A binding site built around two tryptophans and a proline offers little charge to pair with. A binder has to cover broad, greasy rings closely while satisfying the backbone and amide groups around them. That was the problem posed by this target, a HAD-like domain containing protein from an uncultured Caudovirales phage.

Target: MKLSFDFDGTLSRIDVQEYAKSLVESGHEVWIITSRYSAEAGMEKGWPWIEQQNLAVFSVAEECGILTERIIFTNGEAKINWIKSQGFAFHLDDDVDELMKISEGQDPCRPVNVDHFEWKKTCNVR

Starting nanobody: EVQLVESGGGVVQPGGSLRLSCVASRIDYDFKFMAWYRQTPGNQRDWLATILDDGETFYADSVKGRFTVSRDNAKNTVYLQMNSLRPEDTALYYCRDDYDDYWGQGTLVTVSS

All structures and binding outcomes here are predictions, with no experimental affinity data behind them. Residues are numbered sequentially along each chain, not by an antibody scheme.

The site ran from target loop residues G46, W47 and P48 into a helix carrying W49, I50, Q52 and Q53. In the starting model, the binder's F33, T50, L52, F58 and its own framework W47 surrounded target W49, while binder residues Y59, R96 and D98 supplied hydrogen bonds. Each variant was built on the template, the best design up to that point, and compared with it.

## Variant 1: Y59R

Y59R, in CDR2, was predicted to bind worse. The tyrosine had hydrogen bonded to target Q52 through its backbone, and the arginine variant could not be placed confidently on the target. Arginine has the same backbone groups, so that contact does not explain the loss.

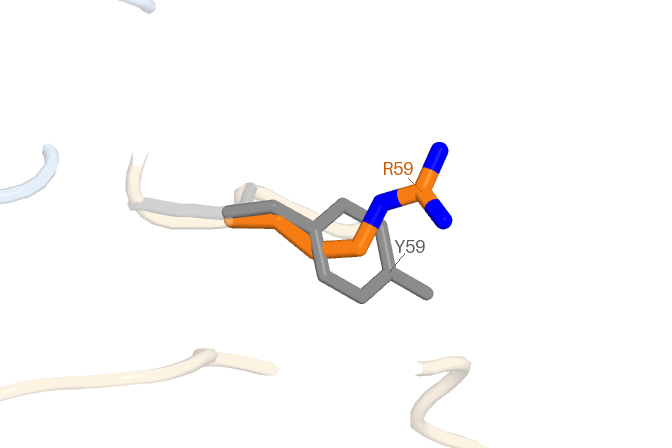
Y59R overlaid on the template's pose, with no target residue near enough to draw; close-ups show old side chains in gray, new ones in orange and target residues in blue. These views use one predicted model apiece and draw its polar contacts as dashes; the text counts only contacts that most of the models share.

## Variant 2: D98L

With D98L in CDR3, predicted binding was weaker. The aspartate's backbone had bonded to target W47, but no reliable pose emerged with leucine. A hydrocarbon side chain is reasonable beside tryptophans, so leucine's size or shape may have been the obstacle.

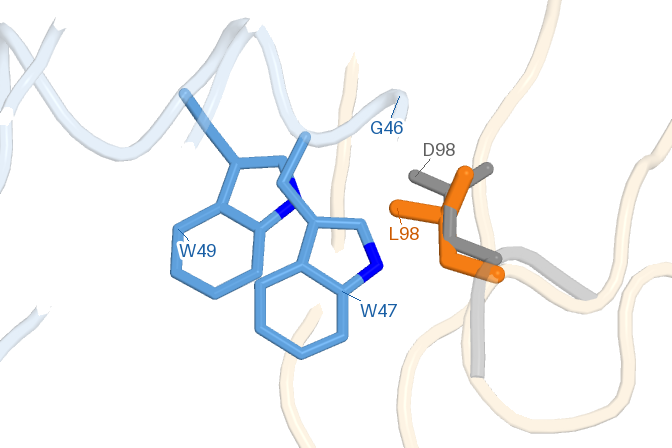
D98L overlaid on the template's pose, with target G46, W47 and W49.

## Variant 3: D98A

D98A was predicted to stabilize the complex greatly, and it became the template. Alanine kept the backbone hydrogen bond to target W47 and added packing against W49. The likely explanation is that a methyl group fitted against the indole without the cost of stripping water from a carboxylate, and without leucine's bulk.

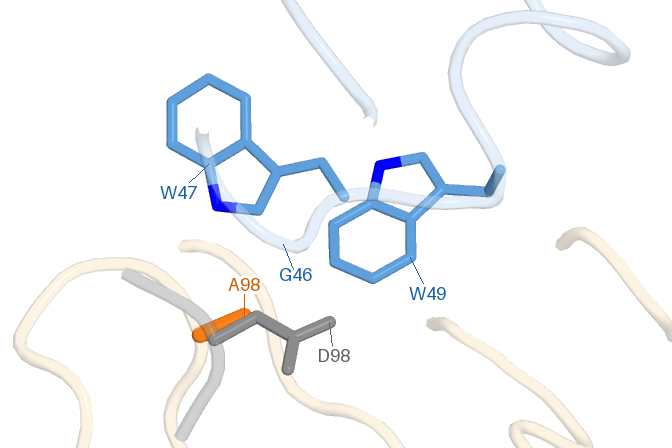
D98A with target G46, W47 and W49.

## Variant 4: R96M

R96M, also in CDR3, was predicted to bind far worse. The arginine had donated a hydrogen bond to the backbone of target G46. Methionine has much of the length but no side-chain donor, which may be why the model no longer settled on an arrangement.

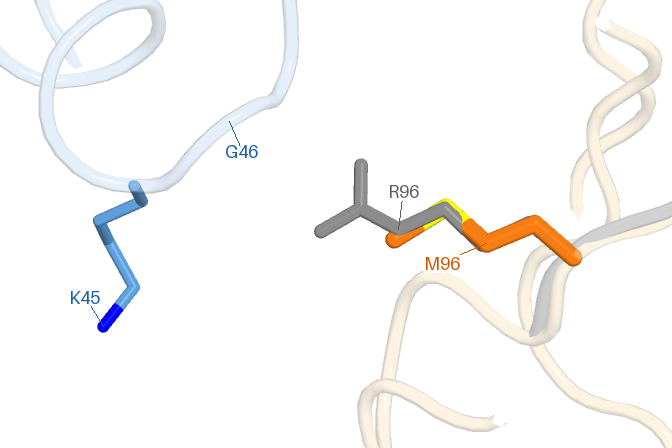
R96M overlaid on the template's pose, with target K45 and G46.

## Variant 5: Y99P

Y99P weakened predicted binding sharply. This CDR3 tyrosine had no steady target contact, yet the variant's pose was uncertain. Proline restricts the backbone and removes an amide hydrogen, so it may have distorted the loop next to binder A98.

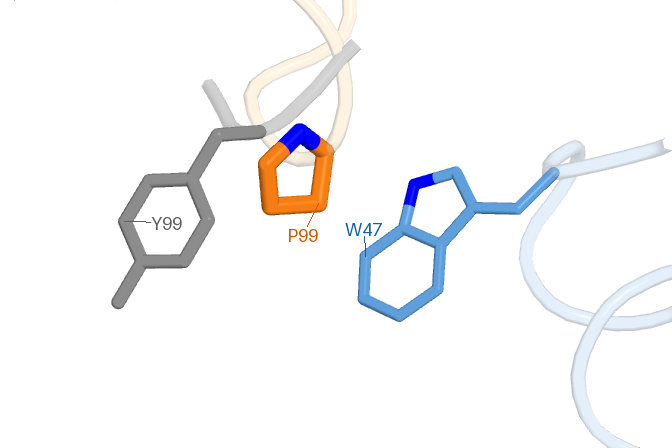
Y99P overlaid on the template's pose, with target W47.

## Variant 6: D100G

For D100G, predicted binding was much weaker. The aspartate had not touched the target consistently, so the contacts do not explain the lack of a dependable pose. Glycine might have made CDR3 too flexible.

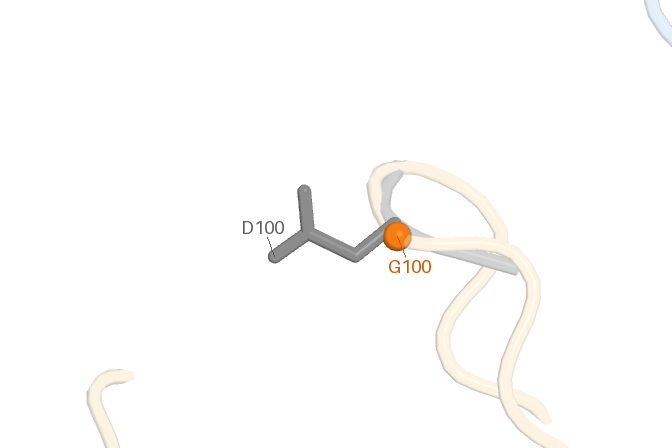
D100G overlaid on the template's pose, with no target residue near enough to draw.

## Variant 7: F58S

F58S was predicted to destabilize the complex severely. This CDR2 ring had lain across target W49, Q52 and Q53, covering a stretch of the helix. Serine is too small and polar to replace that surface, a plausible reason why no convincing complex was found.

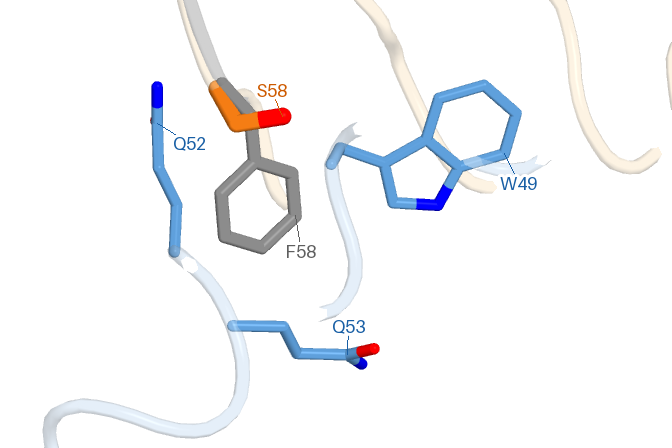
F58S overlaid on the template's pose, with target W49, Q52 and Q53.

## Variant 8: R96Q

R96Q was predicted to bind much worse, and its placement was unresolved. Unlike methionine, glutamine can donate a hydrogen bond, but it is shorter than arginine and neutral. Together, the two changes suggested that this template depended on arginine's reach to the target G46 backbone, or on its charge.

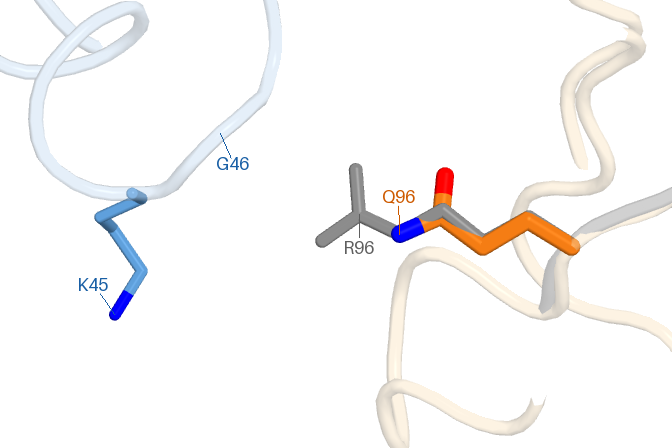
R96Q overlaid on the template's pose, with target K45 and G46.

## Variant 9: F33W+T50I+Y59M

F33W+T50I+Y59M gave far weaker predicted binding. In the template, F33 of CDR1 rested on target W47 and W49, T50 of CDR2 touched W49, and the Y59 backbone bonded to Q52. Enlarging two residues against the same indole could have crowded it, but the variant had no trustworthy pose and no single change could be blamed.

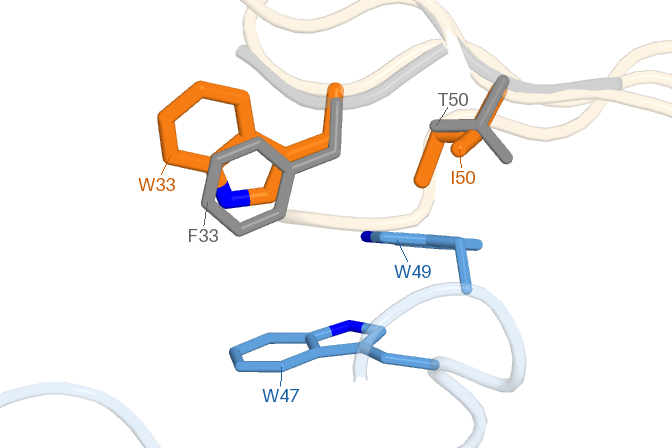
F33W and T50I overlaid on the template's pose, with target W47 and W49.

## Variant 10: D30S+L52A+A98V

D30S+L52A+A98V was predicted to destabilize the complex greatly, and the binder's position became uncertain. D30, in CDR1, had made no lasting contact, whereas L52 and A98 had both packed against target W49. Valine may have been too large at 98, as suspected for leucine, though trimming L52 or losing D30 could also have mattered.

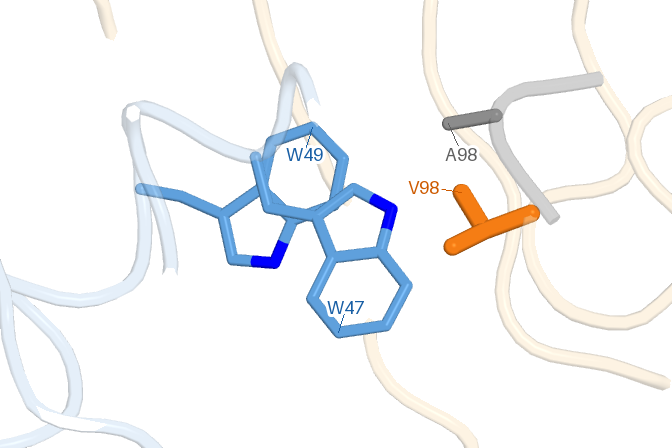
A98V with target W47 and W49.

## Variant 11: F33G+T50L+Y59N

With F33G+T50L+Y59N, predicted binding fell steeply. Glycine removed the ring that had covered target W47 and W49, leucine added bulk beside W49, and asparagine replaced the residue whose backbone held Q52. The model offered no clear pose, and the three effects could not be separated.

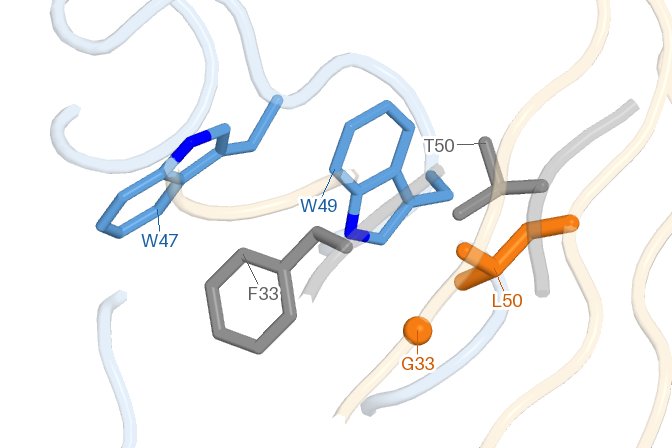
F33G and T50L with target W47 and W49.

## Variant 12: L52V

L52V, in CDR2, was predicted to bind better and was carried forward. Leucine had packed against target W49, whereas valine only grazed Q53. The gains lay elsewhere: binder F33 reached target I50, and binder A35 met W49. The binder's own Y37 now hydrogen bonded to the backbone of target G46, while R96 lost its bond there. The shorter side chain probably let the nanobody reseat itself around W49.

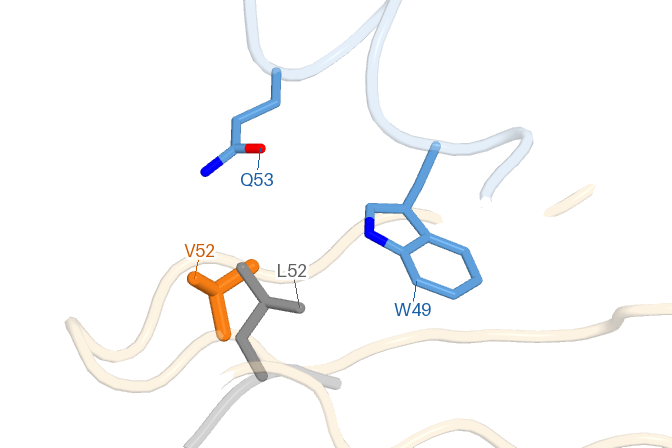
L52V with target W49 and Q53.

## Variant 13: Y99P

Tried on the new template, Y99P was again predicted to bind far worse. By now the tyrosine packed against target Y37 and W47, so proline removed an aromatic contact and left no credible pose. Since it had also hurt when that contact was absent, backbone distortion remained a likely contributor.

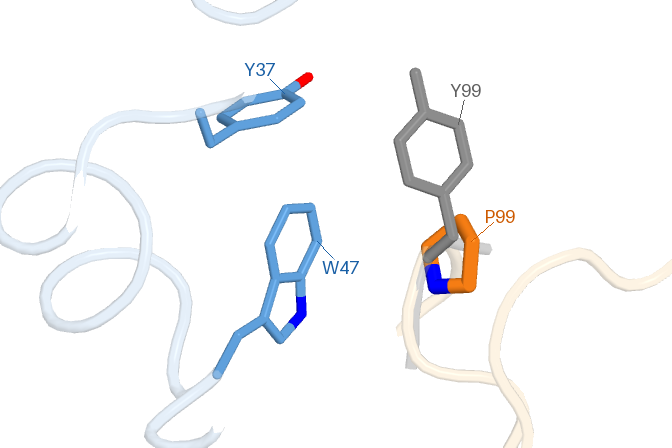
Y99P overlaid on the template's pose, with target Y37 and W47.

## Variant 14: F33D

F33D was predicted to destabilize the complex. Phenylalanine had touched target W47, W49 and I50, and aspartate held no steady contact at all. Binder Y99 gained packing and a hydrogen bond with target W49, but this apparently did not make up for trading a ring for a charge on a nonpolar patch.

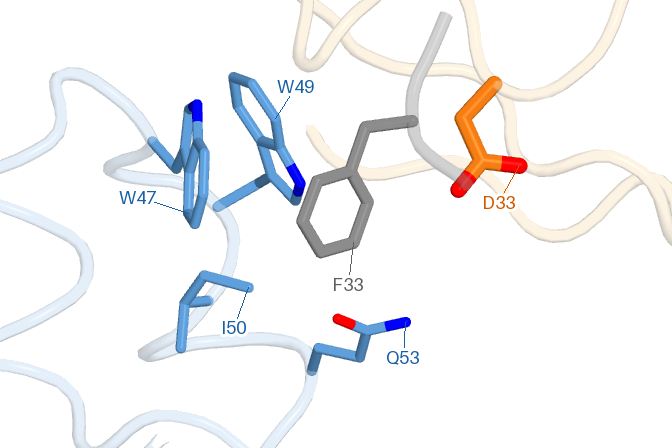
F33D with target W47, W49, I50 and Q53.

## Variant 15: T50I+A98I+Y99Q

Predicted binding was far weaker for T50I+A98I+Y99Q, which could not be positioned with confidence. The isoleucines replaced two small residues that had touched target W49, and glutamine removed the ring lying against target Y37 and W47. Crowding and lost aromatic packing were both plausible, but neither was isolated.

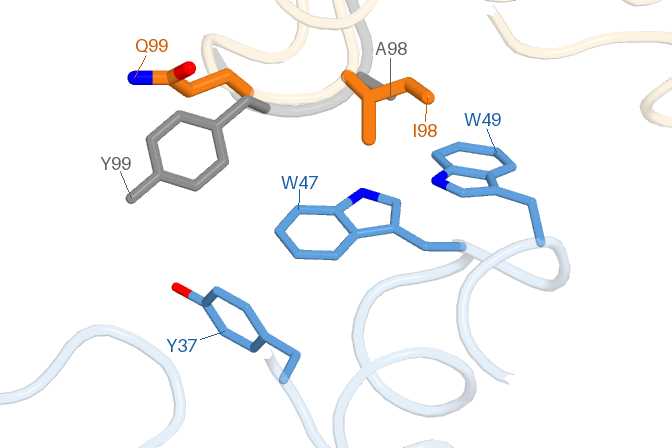
A98I and Y99Q overlaid on the template's pose, with target Y37, W47 and W49.

## Variant 16: T50V+Y59K+Y99W

T50V+Y59K+Y99W strengthened predicted binding, and all three changes entered the template. Each position kept its partners: V50 packed against target W49, the K59 backbone bonded to Q52, and W99 lay against target Y37 and W47. Binder F58 lost its contact with W49.

Valine is about the size of threonine but lacks the hydroxyl, and tryptophan offers a broader ring than tyrosine. Either might have improved nonpolar packing, though the gain can only be credited to the set. The presence of lysine argued against positive charge alone as the reason Y59R had fared poorly.

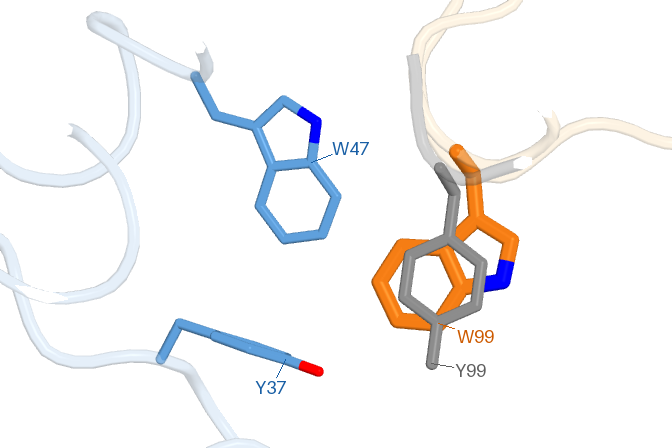
Y99W with target Y37 and W47.

## Variant 17: F33M

F33M was predicted to bind worse, so the template was kept. Methionine still packed against target W47 and W49 but lost I50. Being nonpolar was apparently not enough, and the flat, rigid phenyl ring probably covered this patch more fully.

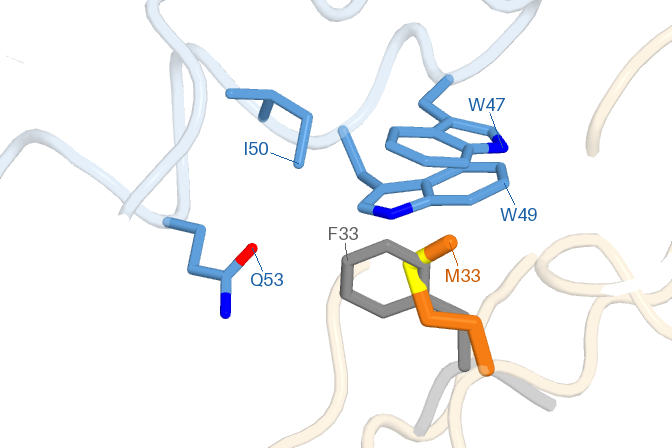
F33M with target W47, W49, I50 and Q53.

## The resulting design

The best design overall was variant 16, carrying T50V+L52V+Y59K+D98A+Y99W. It was predicted to bind far better than the starting nanobody, although its modelled interface was only moderately confident.

Final nanobody: EVQLVESGGGVVQPGGSLRLSCVASRIDYDFKFMAWYRQTPGNQRDWLAVIVDDGETFKADSVKGRFTVSRDNAKNTVYLQMNSLRPEDTALYYCRDAWDDYWGQGTLVTVSS

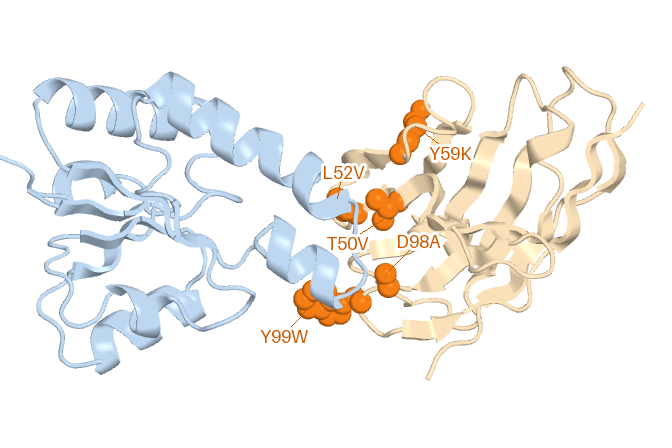
The whole final complex, with the target in pale blue, the binder in pale orange and side chains that differ from the start as orange spheres.

## What this target wants

The predictions favor a close, nonpolar enclosure of target W49, formed here by binder F33, A35, W47, V50 and A98. They favor aromatic rings at three binder positions: phenylalanine at 33 over target W47, W49 and I50, phenylalanine at 58 along Q52 and Q53, and tryptophan or tyrosine at 99 against target Y37 and W47. Small side chains suit the spaces between, with alanine at 98, valine rather than leucine at 52, and valine or threonine at 50. Backbone hydrogen bonds from binder 59 to target Q52 and from binder 98 to target W47 persisted from start to finish.

The predictions argue against aspartate at 33 or 98, methionine at 33, serine at 58, arginine at 59, proline at 99 and glycine at 100. Side chains larger than alanine fared poorly at 98, as did leucine and isoleucine at 50, although those two were tried only in combinations. R96 is best kept, with the caveat that it was tested only while it still bonded to target G46. Binder D54 ended up near the like charge of target D8, a possible repulsion that no variant tested.